# Designing a nanobody against ureidoglycolate hydrolase

The target is a bacterial ureidoglycolate hydrolase, or possibly one domain of it, and the binder is a 117-residue nanobody.

Target sequence: MEIKVKYPTPDNFTKFGTIVVPSFKESPATFSENHNYWHNVADISQLGEEGTVGFLEIKRKEREFVLDKIERHRYALETFIPISGVGIFCLAPATPDKNVPDISSIEAFWIDGTASFFLAPGVWHWLPFTLTPEMKFVLLLKKSTVEKDLEIVDLPEKVKIVLTK

Starting nanobody: QVQLVESGGGLVQPGGSLRLSCAASRSISDIISLGWYRQAPGKERESVASHVDDTIPDYADSVKGRFTISRDNAKNTVYLQMNSLKPEDTAVYYCTTLGSGSSSLSWGQGTQVTVSS

In silico complex, binder last:
């Protein structure tokens, strides 16, 4: 199975959660000659009192861009805020009534540092593939997510990630 | 498939400079990513520099400020300028490319860089 990489947009990301990009349809909440501010662009209240900040560092490995495993957190949203690097994020919509993703629904998105990814609870994802020597992210998640809310599954077939301009 | 041939390696003293070149068998102007890896004895290969399409070049922390990746599209050549070399930079250096429509890197044969007094 092959999938092509694409840029995330507010329209094409809705099934995975919220994407925050530097392009808004609404007028800014406040503005001046040298700034614009949009408020309430994503909701993290689901994290509640268990909310925490993580830091993710990915070092580039010598491997093909092939997805053969995927993971989810059923009970927590997870936010990936890029700090540095360029890479590819593979996602599938949540499947609350199943223990596996729908493999035909897997999509691949560029991480070019311009967008922040707010994954809804249960959204399937994998560690980003990096095209740079390293990638770094600030993560928002629940304190218990890593220890108590992690499901990893093998995909029934390998998914090749085909890079396009 | 792109064929890649590295050159410019050699023996250099600590603090010295070398410029690696990588000749490509076809145009590099439409390649998504250009990069350099290195492999020191007994170590895994590591990415040291990359230039992804329209982005700013990126570097491993261990070489930032010392190494510079560049390209000459007219000559189909990728370069790695290495300054302030340290013994830790001793490795075989590999040129890599990632073409549009691909899911894996193309690799050169490697060129040896040795930093020793």
């Amino acid at each position: 199975m092959e999938i092509k990489v694409k840029y995330p947009t507010p329209d094409n990301f809705t099934k995975f959660g919220t994407i925050v990009v530097p392009s808004f349809k609404e007028s800014p909440a406040t503005f001046s000659e040298n700034h614009n501010y949009w408020h309430n662009v994503a909701d993290i209240s689901q994290l509640g009192e268990e909310g925490t900040v993580g830091f993710l560092e990915i070092k580039r490995k010598e491997r093909e861009f092939v997805l053969d495993k995927i993971e989810r957190h059923r009970y927590a949203l997870e936010t990936f805020i890029p700090i540095s690097g360029v890479g590819i994020f593979c996602l599938a919509p949540a499947t609350p009534d199943k223990n596996v993703p729908d493999i035909s629904s897997i999509e691949a998105f560029w991480i070019d540092g311009t967008a922040s990814f707010f994954l809804a609870p249960g959204v399937w994802h994998w560690l980003p593939f990096t095209l740079t020597p390293e990638m770094k992210f600030v993560l928002l998640l629940k304190k218990s997510t890593v220890e108590k809310d992690l499901e990893i599954v093998d995909l029934p077939e390998k998914v090749k990630i085909v890079l396009t301009k | 498939q792109v064929q890649l041939v590295e050159s410019g390696g050699g023996l250099v003293q600590p603090g010295g400079s070398l410029r690696l070149s990588c000749a490509a068998s076809r145009s590099i102007s439409d390649i998504i990513s250009l990069g350099w890896y290195r492999q020191a004895p007994g170590k895994e290969r590591e990415s040291v520099a990359s230039h992804v399409d329209d982005t700013i070049p990126d570097y491993a922390d261990s070489v930032k400020g010392r190494f510079t990746i560049s390209r000459d599209n007219a000559k189909n050549t990728v370069y790695l300028q290495m300054n302030s070399l340290k013994p830790e930079d001793t490795a075989v250096y590999y040129c890599t490319t990632l073409g549009s429509g691909s899911s894996s890197l193309s690799w050169g044969q490697g060129t040896q860089v040795t930093v020793s007094s």

The site spans target strands and loops, combining nonpolar residues (F65, V86, W110, L131, P133), a charged loop (R60, K61, E62, E64) and the chain's end, K160 to K165. Numbering runs sequentially along each chain rather than following an antibody scheme.

All structures and binding outcomes here are predictions, with no experimental measurements behind them. Each round alters the parent sequence, meaning the best design so far.

## Round 1: S100→K and L105→F

In the binder's CDR3 loop, S100 grazes target L163, T164 and K165, while L105 grazes target R60. Can the variant with S100→K and L105→F out-bind the parent sequence in the prediction?

No, it falls far short, and no reliable bound arrangement emerges. A lysine near target K165 may be repelled, but the phenylalanine could also be responsible. Neither change is kept.

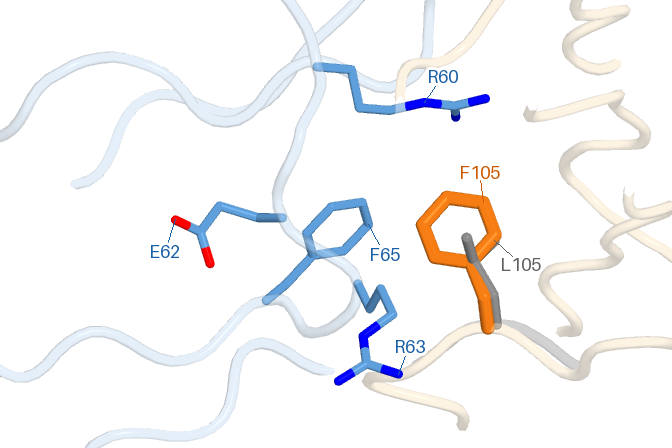
L105→F beside target R60, E62, R63 and F65, with the old side chain in gray, the new one in orange and target residues in blue. These views use one predicted model apiece and draw its polar contacts as dashes; only those that persist from model to model count as bonds in the text.

## Round 2: Y59→W

Y59, in the binder's CDR2, only brushes target P133. Does Y59→W strengthen predicted binding?

No, modelled binding gets weaker, so the tyrosine stays. W59 makes no more of P133 than Y59 does. Elsewhere, binder D53 gains a salt bridge to target K165 while binder T55 loses its packing on target V86, suggesting that the larger ring shifts the loop.

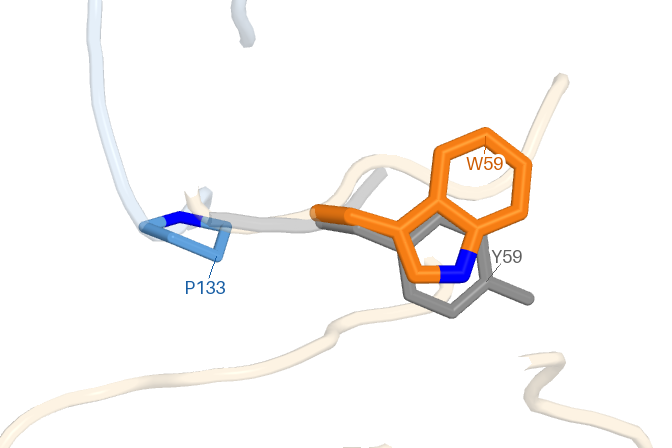
Y59→W beside target P133.

## Round 3: S102→A and S103→T

Binder S102 and S103 form backbone-to-backbone hydrogen bonds with target L163 and F65, respectively. Are S102→A and S103→T expected to favor binding or disfavor it?

They disfavor it in the prediction and are dropped. Both bonds survive and T103 rests against target V162, but binder T55 loses contact with target V86. These contacts do not reveal which change is costly.

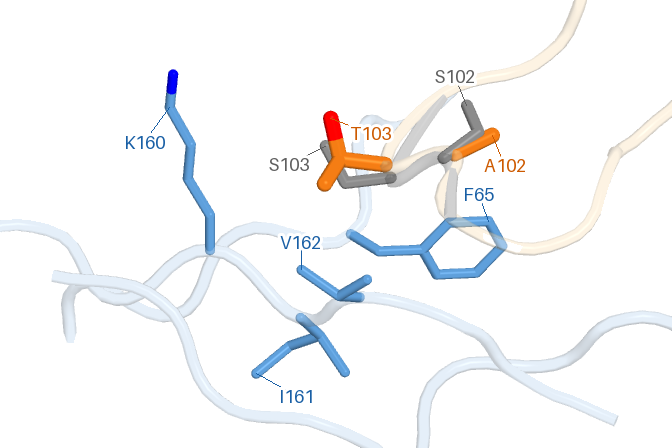
S103→T and S102→A with target F65, K160, I161 and V162.

## Round 4: D30→Y and S103→W

Binder D30, in CDR1, has a backbone hydrogen bond to target K165, as binder S103 does to target F65. How do D30→Y and S103→W affect computed binding strength?

It decreases sharply, and the parent sequence stands. The variant cannot be placed on the target with confidence. Large aromatic rings may crowd these backbone contacts, though their separate effects are unknown.

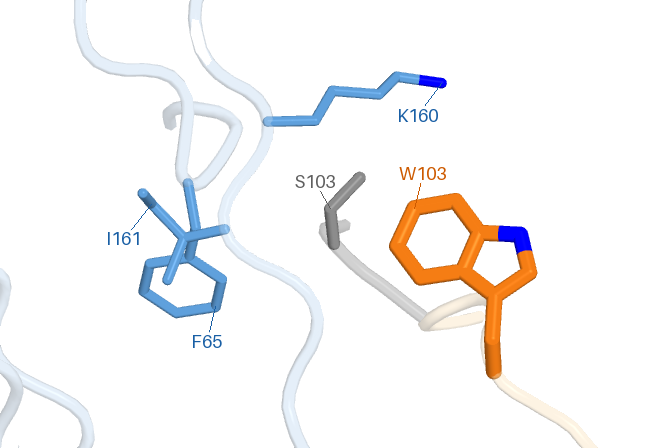
S103→W laid onto the parent's pose, with target F65, K160 and I161.

## Round 5: D30→N and G101→Y

Binder G101 pairs its backbone with that of target L163, and binder D30 bonds to target K165. Is a variant with D30→N and G101→Y predicted to out-bind the parent sequence?

No, it trails by a wide margin and is discarded, leaving no trustworthy contacts to inspect. Glycine fits tight spaces and unusual backbone angles, so tyrosine might disrupt the pairing, although losing the charge of D30 could also matter.

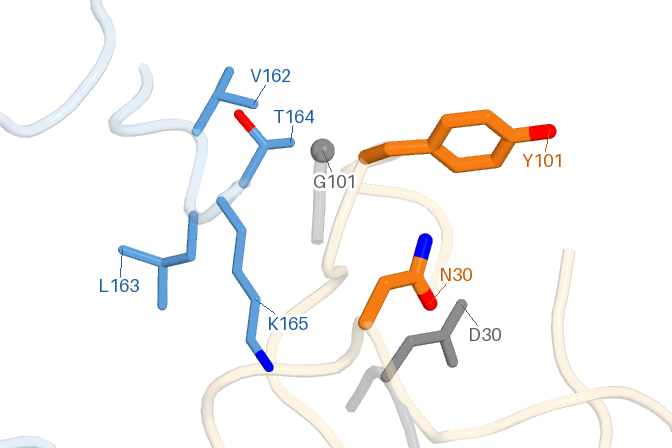
G101→Y and D30→N with target V162, L163, T164 and K165.

## Round 6: D58→E

Binder D58, in CDR2, lies against target T132 and P133. Does D58→E strengthen modelled binding?

No, it stays about the same, and D58 is retained. E58 keeps the contact with T132 but not P133. The charge is unchanged, and the extra reach seems to offer nothing useful.

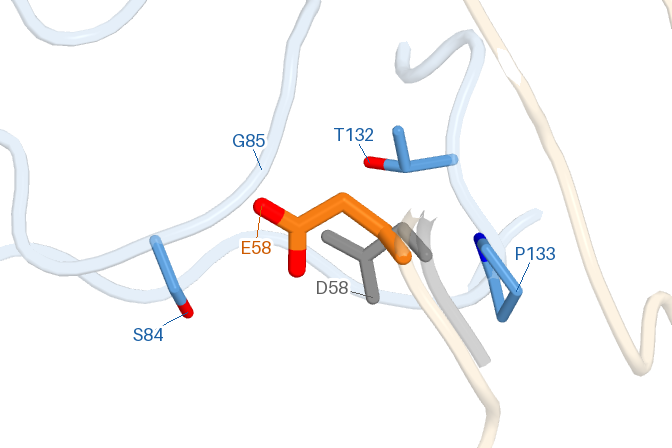
D58→E with target S84, G85, T132 and P133.

## Round 7: V52→F and T55→W

In CDR2, binder V52 sits against target V86 and L131, and binder T55 also meets V86. Do V52→F and T55→W favor or disfavor predicted binding?

They strongly disfavor it, and both are set aside. No dependable complex is found. Two bulky rings may overfill the space around V86, but either alone could be the obstacle.

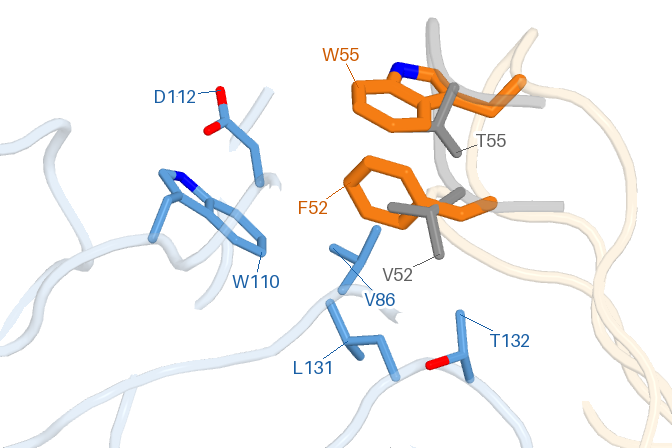
V52→F and T55→W with target V86, W110, D112, L131 and T132.

## Round 8: S50→H

Binder S50, in CDR2, hydrogen-bonds to the backbone of target L131. What does S50→H do to expected binding strength?

It falls steeply, so the serine stays. The binder's placement becomes uncertain. A short side chain can bring its hydroxyl close to the target backbone, whereas a histidine ring probably cannot fit there and make the same bond.

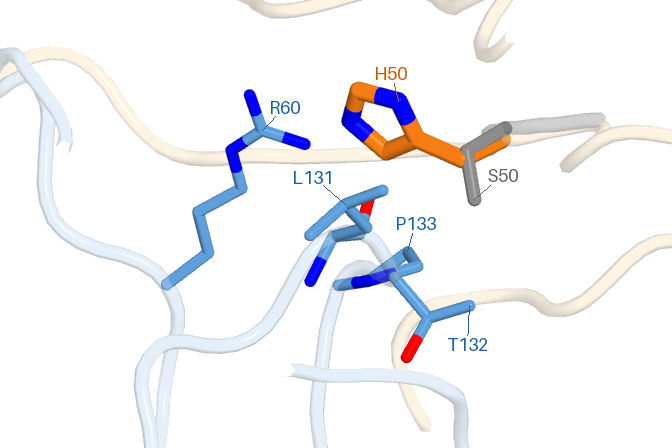
S50→H with target R60, L131, T132 and P133.

## Round 9: S103→V

Binder S103 meets target F65 backbone to backbone. Can the S103→V variant out-bind the parent sequence in the model?

No, it falls well short and is rejected, with no convincing bound structure. This single change shows that the side chain matters even where the bond uses the backbone. Valine lacks serine's hydroxyl, so a need for a small polar group is one plausible reading.

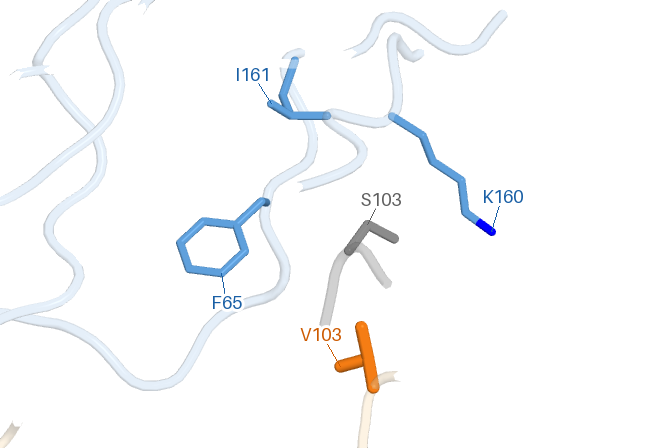
S103→V laid onto the parent's pose, with target F65, K160 and I161.

## Round 10: L98→A

Binder L98, in CDR3, nestles against the nonpolar target residues F65, L131 and L163. Does L98→A strengthen computed binding?

Yes, predicted binding is stronger, and A98 enters the parent sequence. Alanine keeps only a faint contact with L163, so the contacts do not explain the gain. Perhaps leucine crowds this spot and trimming it lets the neighboring residues settle.

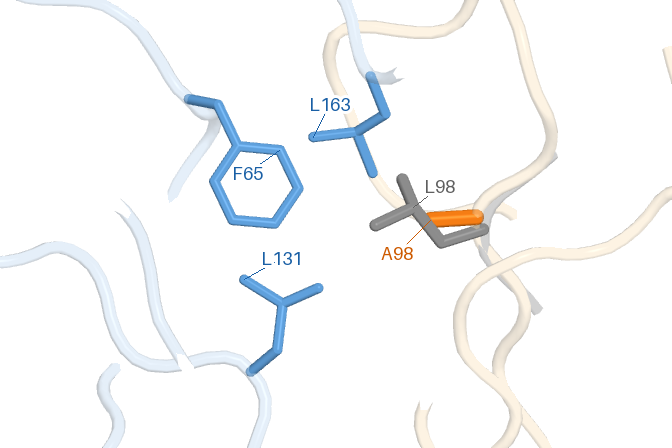
L98→A with target F65, L131 and L163.

## Round 11: D53→L and S100→E

Binder D53 lightly touches target Y7 and K165, while binder S100 skims target L163, T164 and K165. Do D53→L and S100→E favor or disfavor modelled binding?

They favor it, and both are carried forward. L53 packs against target W110, an aromatic surface suited to leucine. E100 rests on target T164 and hydrogen-bonds to it and to the backbone of K165. Both positions turn marginal contacts into firm ones, so either or both may account for the gain.

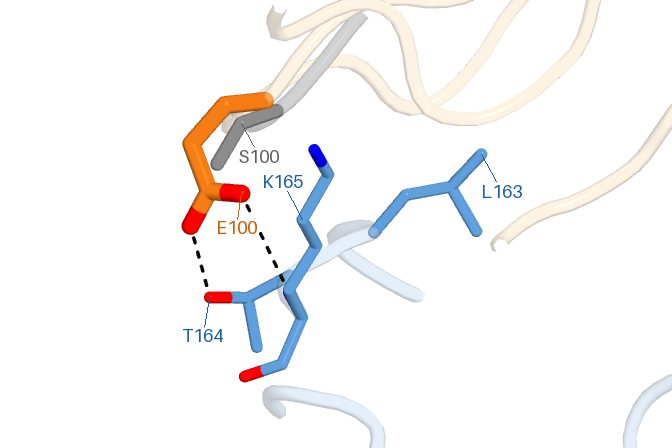
S100→E with target L163, T164 and K165.

## Round 12: T55→H

Binder T55 leans on target V86. What is the impact of T55→H on predicted binding strength?

It is essentially unaffected, so the parent sequence keeps T55. H55 holds on to V86 and also reaches target D112, while binder K64 no longer sits close to the like-charged target K136. These differences apparently count for little.

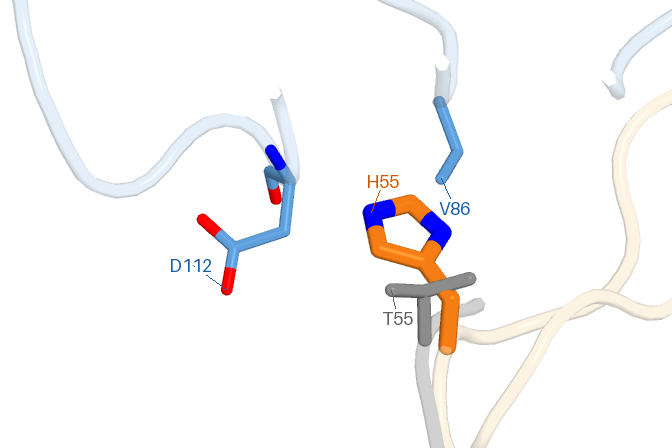
T55→H with target V86 and D112.

## Round 13: S33→G

Binder S33, in CDR1, makes only glancing contact with target R60 and L131. Is the S33→G variant expected to out-bind the parent sequence?

No, it ties and is not adopted. G33 has no consistent partner on the target, though binder L105 now meets target F65. The serine side chain seems to contribute little.

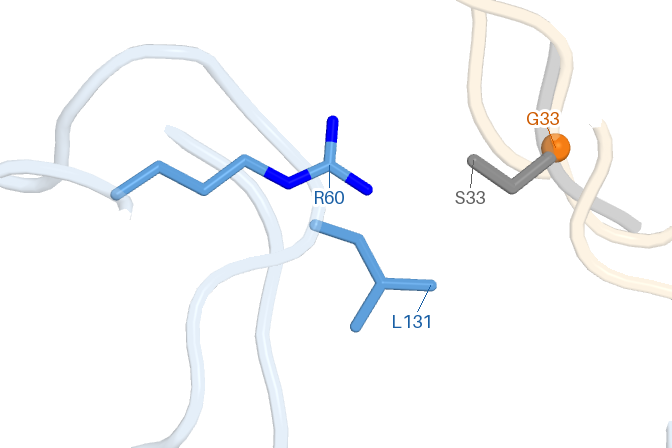
S33→G with target R60 and L131.

## Round 14: Y59→L and L105→E

Binder Y59 just reaches target P133, and binder L105 just reaches target R60. Do Y59→L and L105→E strengthen binding in the prediction?

No, computed binding weakens, and neither is kept. Yet E105 forms a salt bridge with R60, L59 still brushes P133, binder A60 packs against P133, and binder K64 moves clear of target K136. The contacts leave the loss unexplained. Replacing Y59 may carry a cost, as in round 2, or stripping water from E105 may outweigh its salt bridge.

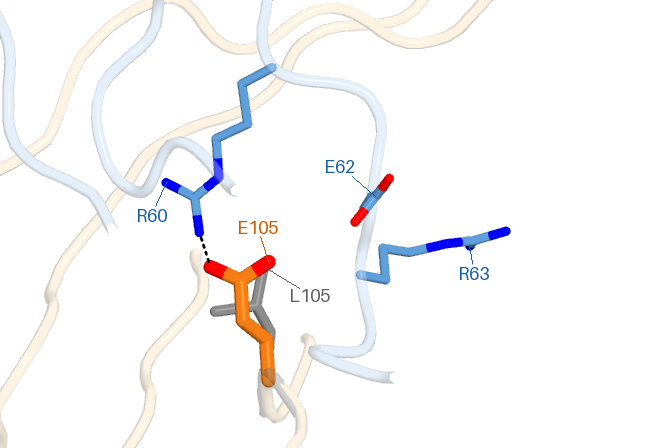
L105→E with target R60, E62 and R63.

## Round 15: L53→M and S103→T

Binder L53 lies on target W110, and binder S103 bonds to the backbone of target F65. Do L53→M and S103→T favor or disfavor predicted binding?

Neither, it seems, so the parent sequence stands. M53 keeps W110 and adds target K165. T103 packs against target K160 and V162 but loses the F65 bond. Gains and losses may cancel, and threonine's hydroxyl may make it more acceptable than valine.

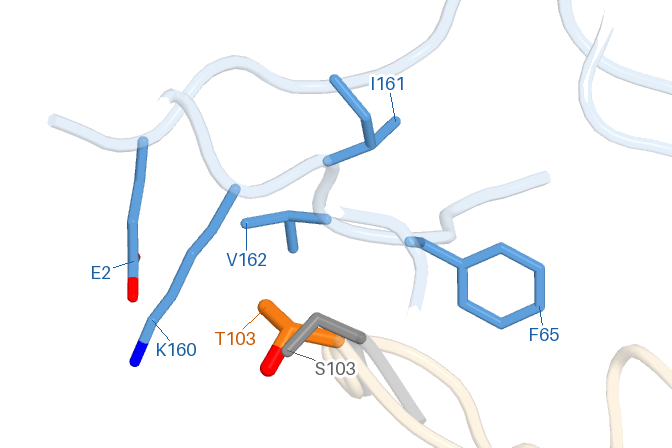
S103→T with target E2, F65, K160, I161 and V162.

## Round 16: S50→T and S103→I

Binder S50 and S103 hydrogen-bond to the target backbone at L131 and F65, respectively. How do S50→T and S103→I affect modelled binding strength?

It decreases greatly, and both serines stay. The bonds persist, while T50 adds packing on target T132 and I103 on target K160 and V162, so the contacts do not account for the drop. Isoleucine is branched and nonpolar like the valine of round 9, which makes it a suspect, but T50 may contribute.

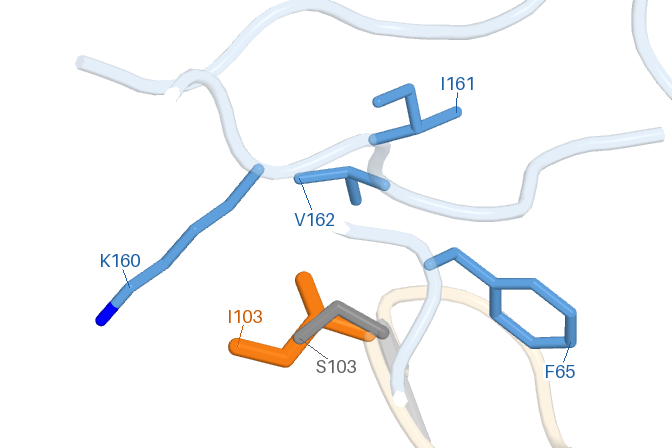
S103→I with target F65, K160, I161 and V162.

## Round 17: T55→H and G99→L

Binder T55 rests on target V86, and binder G99, in CDR3, scarcely meets target L163. Can the variant with T55→H and G99→L out-bind the parent sequence in the prediction?

Yes, it can, and both changes are kept. H55 contacts target V86 and D112, while L99 still only grazes L163. Target K165 gains a salt bridge from binder D30 and packing from binder L53. Since T55→H alone ties on this same parent, G99→L appears to make the difference, by itself or together with H55. It may act indirectly, by stiffening CDR3.

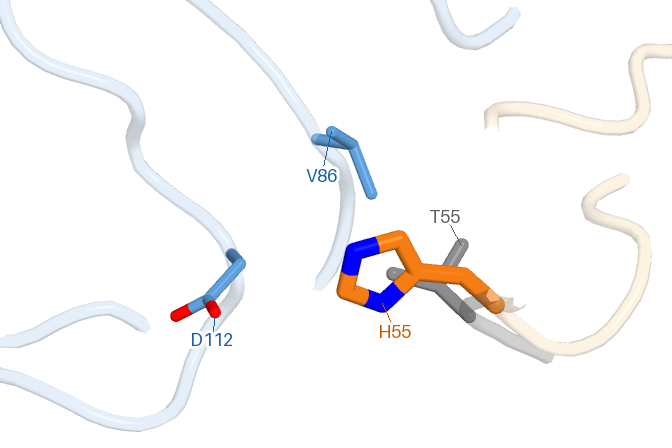
T55→H with target V86 and D112.

## The resulting design

The round 17 variant is the best overall. It carries D53→L, T55→H, L98→A, G99→L and S100→E, and is predicted to bind far better than the starting nanobody, with a confidently modelled interface.

Final sequence: QVQLVESGGGLVQPGGSLRLSCAASRSISDIISLGWYRQAPGKERESVASHVLDHIPDYADSVKGRFTISRDNAKNTVYLQMNSLKPEDTAVYYCTTALEGSSSLSWGQGTQVTVSS

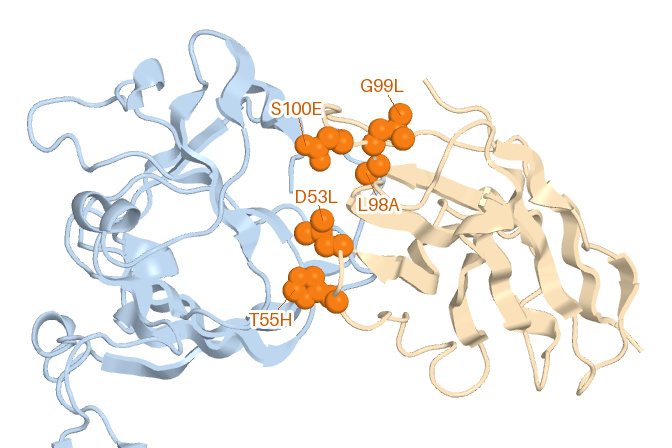
The whole final complex, with the target in pale blue, the binder in pale orange and side chains that differ from the start as orange spheres.

## What this target wants from a binder

The predictions favor a CDR3 that pairs with the target backbone, through binder G101 and S102 at target L163 and binder S103 at target F65. They prefer alanine to leucine at binder position 98 and a small polar side chain at 103. Leucine at 99 helps, at least alongside H55.

In CDR2, they favor a small hydrogen-bonding S50 at target L131, with compact, nonpolar V52 beside target V86. Nonpolar L53 on target W110 and hydrogen-bonding E100 at target T164 and K165 are favored as a pair. Binder position 55 accepts threonine or histidine, and 58 either acidic residue.

Binder D30 and I32 also hold the target's chain end, while framework residues Y37, E44, R45, S47 and W107 meet target R60 to E62, and binder D61 forms a salt bridge with target K136. None of these is tested individually.

The predictions argue against histidine at binder position 50, tryptophan at 59 and nonpolar side chains at 103. Aromatic replacements at 30, 52, 101 and 105, tryptophan at 55 and lysine at 100 also fare badly, though only paired changes test them. Extra contacts alone are a poor guide here: the favored designs keep small residues where the backbones meet and add packing and hydrogen bonds around them.